The target was the thymine/uracil-DNA glycosylase of Pyrobaculum aerophilum, or a domain of it: MCSDLIPRGVDYTKFRDAIIKWYREFGEKDLPWRKAGDPWAVLVAALLLRKTTVKQVVDIYREFLRRYPSPARLADASVEEIKAIIQPLGMEHVRATLLKKLSEELVRRFNGQIPCDRDALKSLPGVGDYAASEVLLTACGKPEPLLDRNMIRVIERVFGIKSKKRRPHTDRELWNFARSLVPRDPELAKEFNFGVLDFARKVCTAKSPKCSLCPLANNVCVFYQKRERV

The starting design was a 71-residue minibinder: QRPITKQEFVQRELRRFLEWMRRHSSDDDDDDDNDNDEDNDLDFEAFLDYVRLALNNPDFHHLHHHHHHHQ

Predicted structure:
């Protein structure tokens, strides 16, 4: 069934192609968690990046995985050892407690393996829909959307839609729409998702979108078309 | 260095957590961090788990003390 949010018959190919082309030229292709094939490495990145920046996290992430290359190894670590590594990120006593609990759950419930299943992932401490999508997309070959505030902003601007939910990340229709935009091919799915995120941060910014640099402005972008008519 | 009560510990830790959340709010539209509303709920659950573990630790009073406002 089509939803009232999503127009029928709209060809999204121009949007996908523009984003992938942009990503290939300008995207952050070398971030270590984007190249990781290991779902544990992706999950660790997803958790360490919360309320932090890429610059803060890159070196800590590498050291963390060197020390704790698996859930079992992290489960054996003390909270104090974990705190020491992640201390520069802040709230380290809360985060270390979470990471230890997460690793113990993975050992106990999934034999130390990361499940490539959304419901199983979301049953883990600290793992919501976004982190589950990151693991599924990056390490499990599943064409899931990375629907954070950045992707929501781009989608709502480009397609001229507005979530009816106070908290748009809970909007099932918006999730279904975002999922429909993701290419089926796993490598294209990653390029598209990472492309939307990087594009949102660098070009389609929240406060002063750089529409003069945007490949979508004179193409499919509803936000730009409305801005030009005023 | 007087012992902290469990209630005082919770109040202090909650104040620290809420201040952390405010400083890292995603309201700032020139910020490119990886932040969203789902993360706020998950961070609060992690905070509650930390507090529960701390309050149930038999070494609570060895591990947690008051901080004086004066040196």
């Amino acid at each position: 069934m089509c939803s009232d949010l999503i127009p029928r018959g709209v060809d999204y190919t121009k949007f996908r192609d523009a984003i992938i082309k942009w990503y290939r030229e300008f995207g952050e292709k070398d971030l270590p968690w984007r190249k990781a094939g290991d779902p544990w490495a992706v999950l660790v990145a997803a958790l360490l990046l919360r309320k932090t920046t890429v610059k803060q996290v890159v070196d800590i992430y590498r050291e963390f995985l060197r020390r704790y290359p698996s859930p079992a190894r992290l489960a054996d670590a003390s909270v104090e050892e974990i705190k020491a590594i992640i201390q520069p990120l802040g709230m380290e006593h809360v985060r270390a407690t979470l990471l230890k609990k997460l690793s113990e759950e993975l050992v106990r419930r999934f034999n130390g393996q990361i499940p490539c299943d959304r419901d199983a992932l979301k049953s883990l401490p600290g793992v919501g829909d976004y982190a589950a999508s990151e693991v599924l997309l990056t390490a499990c070959g599943k064409p899931e959307p990375l629907l954070d505030r950045n992707m929501i902003r781009v989608i709502e601007r480009v397609f001229g839609i507005k979530s009816k939910k106070r908290r748009p990340h809970t909007d099932r229709e918006l999730w279904n729409f975002a999922r429909s935009l993701v290419p089926r091919d796993p490598e294209l799915a990653k390029e598209f998702n990472f492309g939307v995120l990087d594009f949102a941060r660098k070009v389609c910014t929240a406060k002063s979108p750089k529409c003069s640099l945007c490949p979508l402005a004179n193409n499919v972008c509803v936000f730009y078309q409305k801005r030009e008519r005023v | 260095q007087r012992p902290i009560t469990k209630q005082e510990f919770v109040q202090r830790e909650l104040r620290r957590f809420l201040e952390w959340m405010r400083r890292h709010s995603s309201d700032d539209d020139d910020d490119d961090d990886n932040d969203n509303d789902e993360d706020n709920d998950l961070d609060f659950e992690a905070f509650l788990d930390y507090v529960r573990l701390a309050l149930n630790n038999p070494d609570f009073h060895h591990l947690h003390h008051h901080h004086h406002h004066h040196q």

The site on the target combined a largely nonpolar patch (M91, H93, V94, T97, L98), a loop running from G126 into the helix at D129 and Y130, and many basic residues, including R50, K51, K101, R149 and R167. The binder met it with two helices joined by an acidic loop. All structures and outcomes described here were computed, and no affinity was measured. Each mutant was made from, and compared with, the best design so far, called the incumbent. Mutations always refer to the binder, and target residues are identified as such.

In N34->Q/Y50->M, the original loop asparagine had rested against target L49, and the tyrosine of the second helix against target H93, V94 and T97. Predicted binding was unchanged, and the starting design remained the incumbent. The binder shifted, with Q34 hydrogen bonding to the backbone of target R149 and M50 keeping the tyrosine's partners. A flexible nonpolar side chain could apparently cover that patch about as well as the ring.

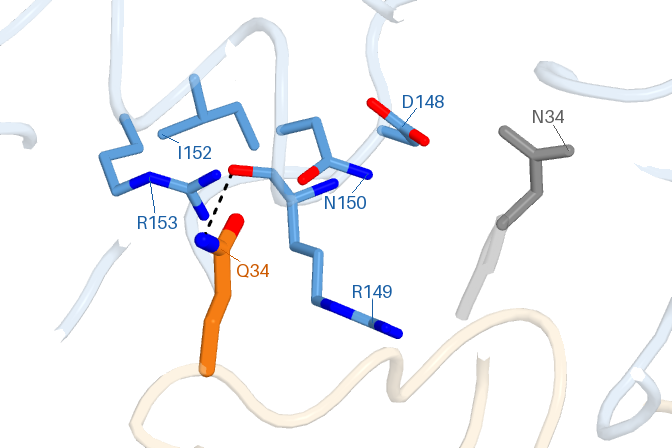
N34->Q near target R149, N150 and R153, with the old binder laid onto the new pose, the old side chain gray, the new one orange and target residues blue. Throughout, dashed lines are the polar contacts of just the one model drawn; the text counts only contacts that most of the models share.

F17->T replaced a ring in the first helix that had lain against target M91. The mutation was predicted to be tolerated, without a gain. Threonine only grazed that methionine, but the binder moved and its S25 and D27 reached target T52 and T53, respectively, which may have offset the lost packing.

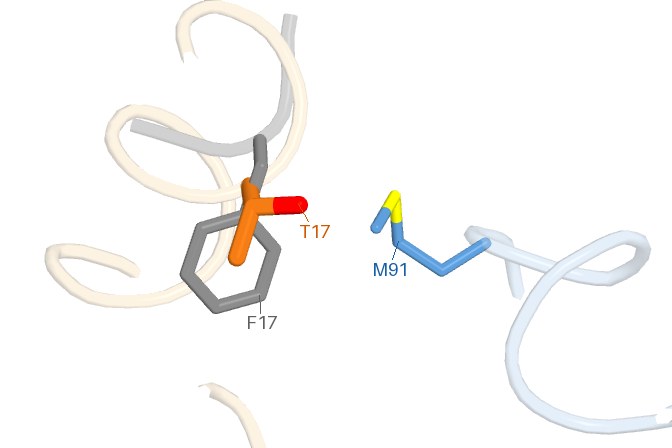
F17->T beside target M91.

N34->T/L42->Y altered the asparagine next to target L49 and a leucine in the second helix that had fitted against target R50, G126 and V127. By the model, this mutant was far less likely to bind. T34 had no consistent partner, while Y42 extended to target G128 in a displaced pose that lacked the hydrogen bond from binder E13 to target H93. The ring may have been too bulky to lie so close to the target backbone, although its effect was not isolated.

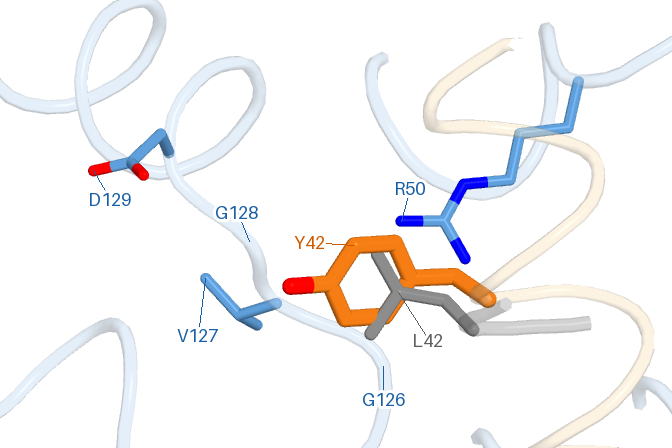
L42->Y with target R50 and the stretch from G126 to D129.

N40->I removed an amide in the second helix that had hydrogen bonded to target K51. Predicted binding stayed about the same. Isoleucine found no lasting contact, and in the shifted pose binder R23 and D30 bonded to the target backbone at L89 and A206. The original hydrogen bond therefore seemed replaceable.

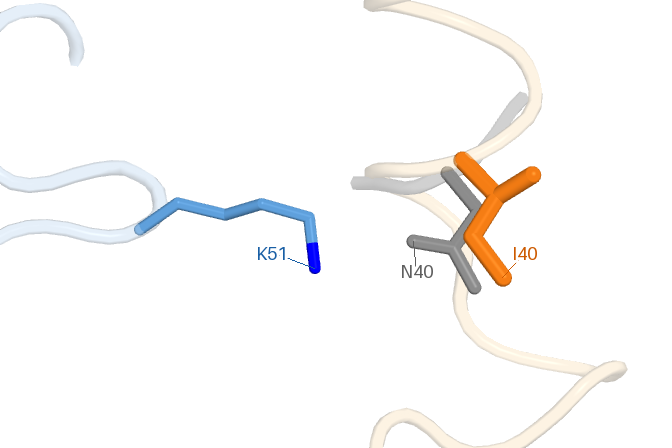
N40->I near target K51.

S26->T/D33->A changed two loop residues at the margin of the interface: the serine had brushed target R149, and the aspartate target T52, T53, R149 and N150. The pair was predicted to be tolerated and was not retained. T26 hydrogen bonded to target R149, while A33 scarcely reached target N150. Binder D28 gained a salt bridge to target R149 as binder D39 lost one to target R50, suggesting an even exchange.

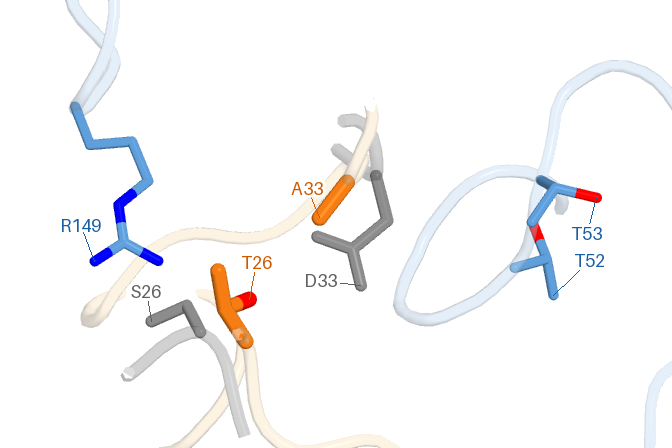
S26->T/D33->A with target T52, T53 and R149.

S26->T/D35->Q combined the same serine mutation with replacement of an aspartate that had formed a salt bridge to target K51 and a backbone hydrogen bond to target R149. The model found this mutant neither more nor less likely to bind. Q35 kept both partners, with a neutral hydrogen bond seemingly standing in for the charge pair, and T26 made no stable contact.

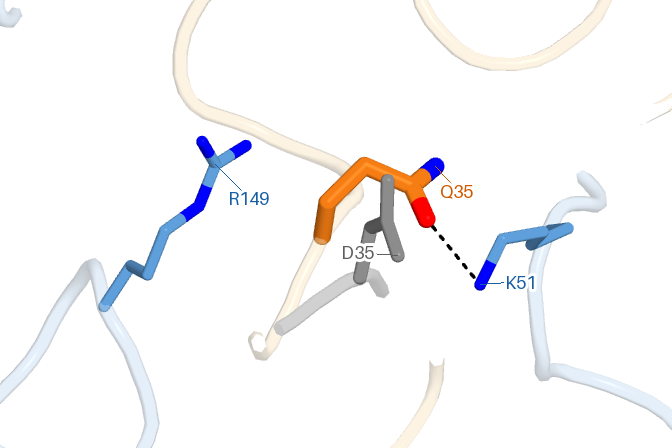
D35->Q with target K51 and R149.

In S26->T/D29->N, the serine near target R149 was mutated along with an aspartate that had leaned on target A206. There was no appreciable change in predicted binding. T26 had no settled partner and N29 only skimmed target K207, while binder D30 took up the contact with target A206. Neighbouring loop residues appeared able to substitute for one another.

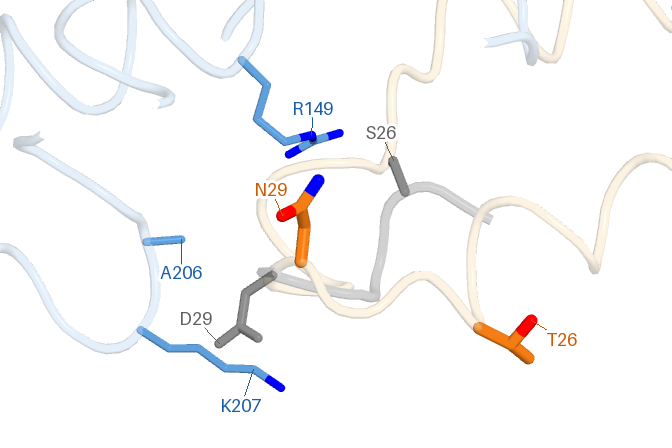
S26->T/D29->N near target R149, A206 and K207.

D35->Q was then made alone, again removing the carboxylate paired with target K51. It was predicted to be advantageous, and this mutant became the incumbent. Q35 touched target K51 and R149 only lightly, and the salt bridge from binder D39 to target R50 was lost. These contacts did not explain the gain, or why it had been absent when S26->T was also present.

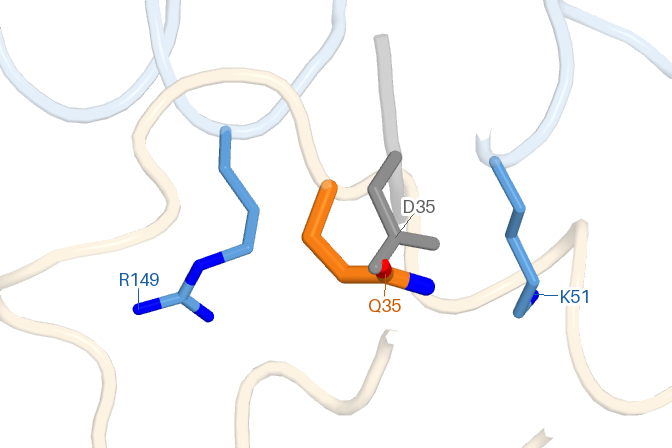
The single mutation D35->Q beside target K51 and R149.

D32->L/D43->M replaced a loop aspartate with no regular partner and an aspartate in the second helix that had formed salt bridges to target R50 and K51. Predicted binding was improved, and both mutations joined Q35 in the incumbent. M43 lay against target R50 and M91, binder D39 recovered its salt bridge to target R50, and L32 had no firm contact. Methionine may have suited the nonpolar surface of the arginine stem and target M91, where a carboxylate would pay a price for shedding water. However, neither mutation was tested alone.

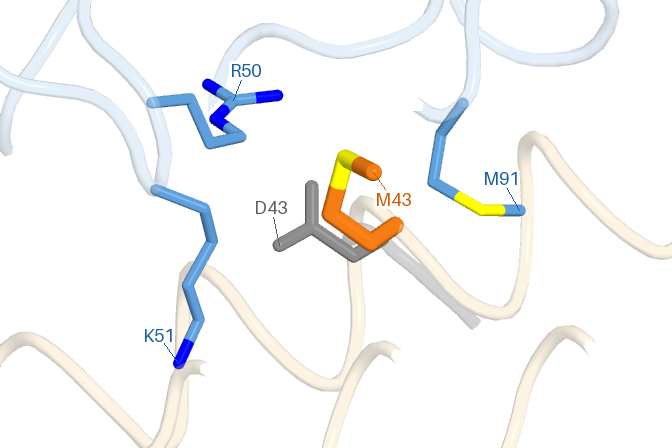
D43->M among target R50, K51 and M91.

E38->Y/N40->W put two aromatic residues into the second helix. The glutamate had sat against target G128 and hydrogen bonded to the backbone of target D129 and Y130, and the asparagine had bonded to target K51. The pair was predicted to be severely damaging. In a shifted pose, Y38 contacted target Y130 and D148, with a hydrogen bond to the former, while W40 found nothing to hold. Loss of the glutamate's backbone bonds was a plausible cause, since position 40 had earlier accepted isoleucine, although the bulk of tryptophan could have contributed.

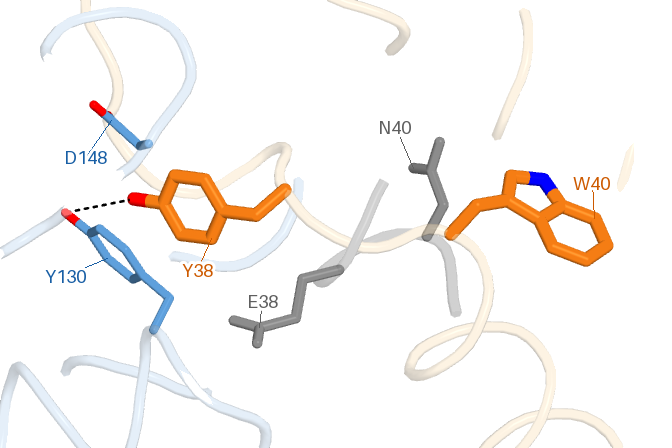
E38->Y/N40->W with target Y130 and D148, the old binder laid onto the new pose.

Before D30->I/Y50->H, the aspartate had paired with target R153 and touched target A206, and the tyrosine had covered target H93, V94 and T97. The mutant was less likely to bind, by the model. I30 bonded only through its backbone, to target R201, while H50 kept the tyrosine's neighbours. Either the lost salt bridge or the smaller, more polar ring could have been responsible, and the latter would fit the earlier tolerance of methionine at position 50.

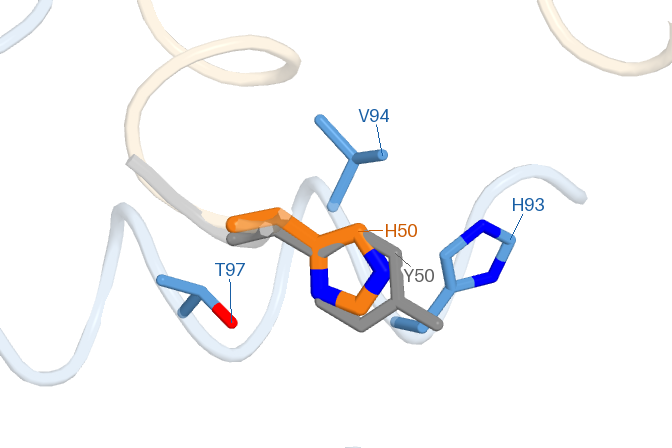
Y50->H against target H93, V94 and T97.

N34->T was next made alone, at a position that had no persistent contact in the incumbent. Predicted binding was unchanged, and the incumbent stood. T34 reached target Y130, while binder F17 lost touch with target M91. This tolerance pointed to L42->Y as the likelier cause of the large loss in N34->T/L42->Y, though the two mutants had different parents.

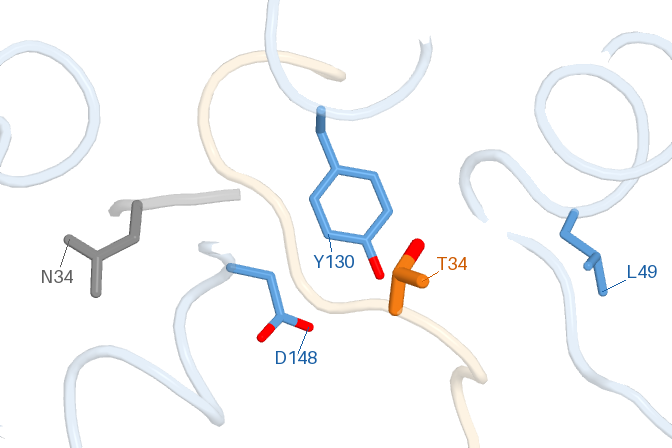
N34->T near target L49, Y130 and D148, the old binder laid onto the new pose.

The single mutation E38->Y removed the carboxylate bonded to the backbone of target D129 and Y130 while leaving binder N40 intact. Predicted binding was reduced. The tyrosine lay instead against target I152, P168 and H169. Backbone amides at the start of a helix are good partners for a carboxylate, which probably explained why glutamate was preferred despite the nearby negative charge of target D129.

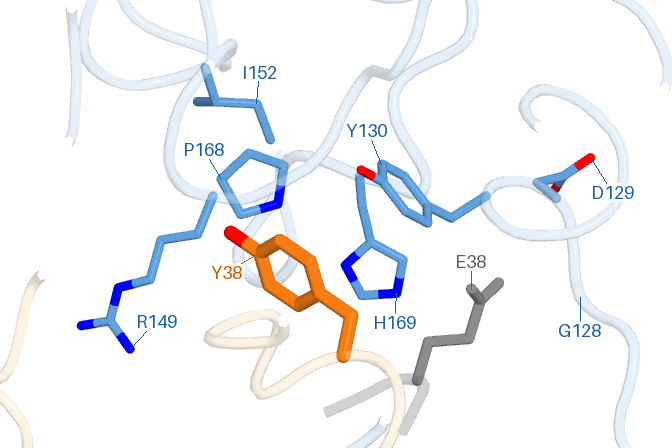
E38->Y with target G128, D129, Y130, I152, P168 and H169.

D29->E/N36->E placed glutamates at two loop positions that had not been steadily engaged with the target. The mutations were predicted to be tolerated, with no advantage. E29 contacted target R153, A206 and K207, and E36 formed salt bridges to target K51 and R149. Charge pairs on a flexible loop may have yielded little net benefit, especially as binder F17, D28 and D30 gave up packing contacts.

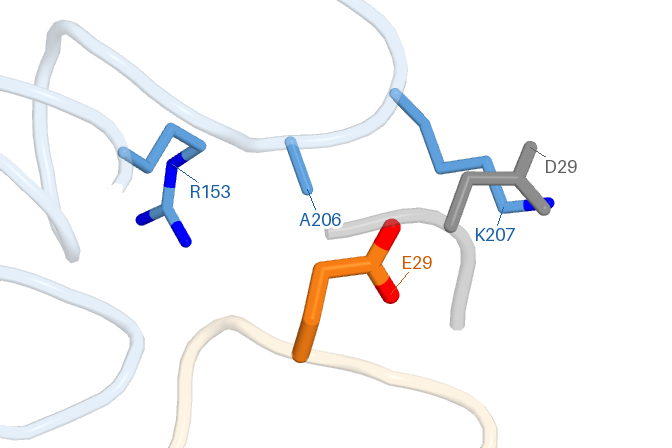
D29->E near target R153, A206 and K207, the old binder laid onto the new pose.

N36->D/L42->N changed the same unengaged asparagine and the leucine lying against target R50 and G126. This combination was predicted to be damaging. D36 met target D148 and R149, but N42 retained only target R50, and binder M43 lost its contact with that arginine. A polar amide probably replaced the leucine's nonpolar packing poorly, although a contribution from D36 could not be excluded.

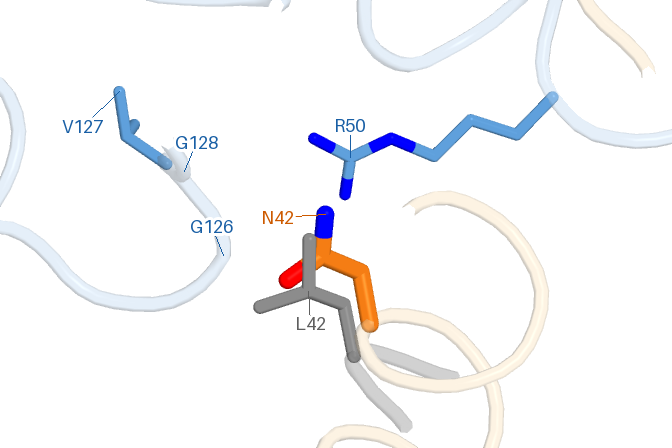
L42->N beside target R50, G126, V127 and G128.

N36->Y introduced a ring at that loop position, where the asparagine had lacked a stable partner. The model rated the mutant about as likely to bind as the incumbent. Y36 rested on target R149, but, as with glutamate here, the added contact brought no evident benefit, perhaps because ordering the loop carried a cost.

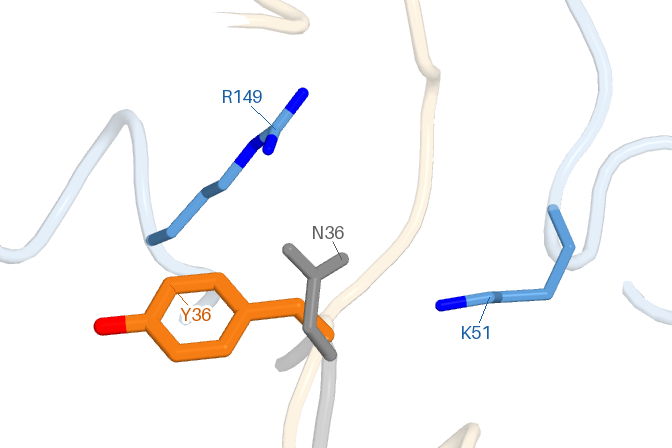
N36->Y near target K51 and R149.

W20->V/M43->D shortened a tryptophan in the first helix that had touched target K51 and M91, and restored aspartate where methionine had met target R50 and M91. Predicted binding was reduced. V20 reached only target M91, and D43 regained its salt bridges to target R50 and K51. The result was consistent with a preference for nonpolar packing at position 43, but the smaller side chain at position 20 might also have mattered.

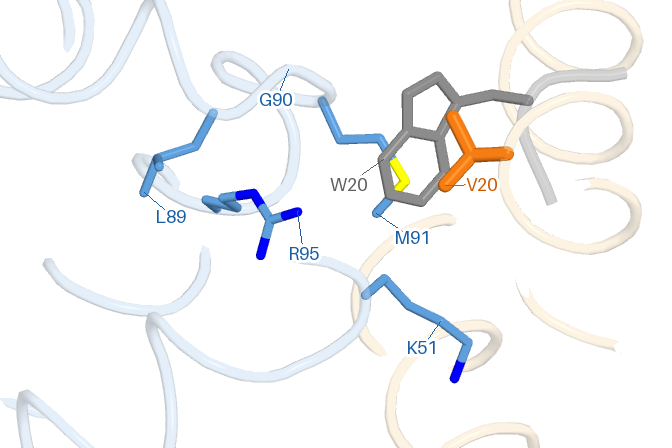
W20->V with target K51, G90 and M91.

W20->F/D33->A exchanged the tryptophan on target K51 and M91 for a smaller aromatic residue and removed a loop carboxylate that had no enduring contact. Predicted binding was slightly improved, and the mutant became the incumbent. F20 kept both partners and added target G90. A33 nestled against target L49, and its backbone hydrogen bonded to target R201 and to the backbone of target T52. A better ring fit or a closer approach of the loop could have helped. The two were not separated, and D33->A had brought no gain when paired earlier with S26->T.

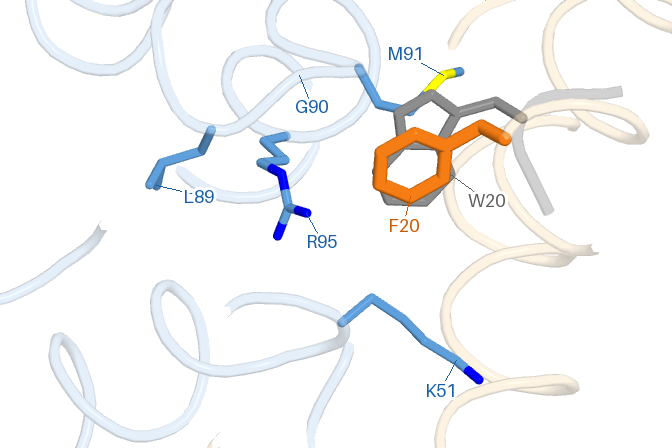
W20->F with target K51, G90 and M91.

The best design overall carried W20->F/D32->L/D33->A/D35->Q/D43->M. By the model it was far more likely to bind than the starting design, and its interface was predicted with confidence.

Its sequence was: QRPITKQEFVQRELRRFLEFMRRHSSDDDDDLANQNDEDNDLMFEAFLDYVRLALNNPDFHHLHHHHHHHQ

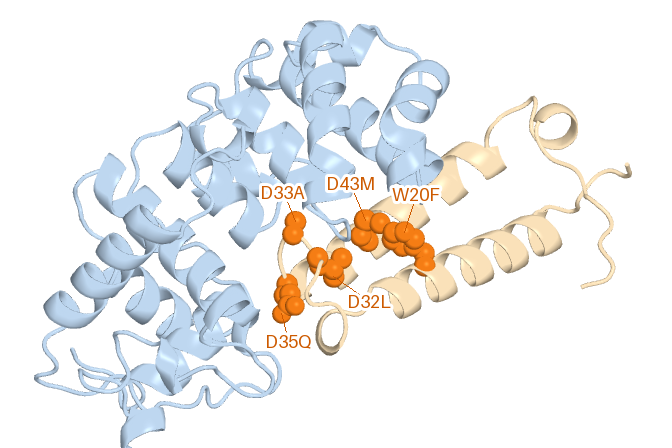
The whole final complex, with the target pale blue, the binder pale orange and the side chains that differ from the start as orange spheres.

Taken together, the predictions favored a binder anchored by its second helix. The clearest preference was for glutamate over tyrosine at position 38, where the carboxylate bonded to the backbone of target D129 and Y130. Paired mutations suggested a medium-sized nonpolar residue such as leucine at 42, against target R50 and G126, methionine at 43, against target R50 and M91, and tyrosine or methionine at 50, over target H93, V94 and T97. Binder A46 and F47 extended the nonpolar face, and binder D39, D41 and D49 paired with target R50, R167 and K101, respectively, although these positions were never varied.

In the first helix, the predictions leaned toward an aromatic residue at position 20 beside target M91, whereas the ring at 17 was dispensable. In the loop they favored glutamine at 35 and accommodated leucine and alanine at 32 and 33, while extra contacts at 26, 29, 34 and 36 brought no gain. The mutations to avoid were tyrosine at 38 and, less certainly, a bulky or polar residue at 42, along with the pairs D30->I/Y50->H and W20->V/M43->D. Although the site was rich in basic residues, the predictions favored well-placed acids and fitted nonpolar side chains over simply adding salt bridges.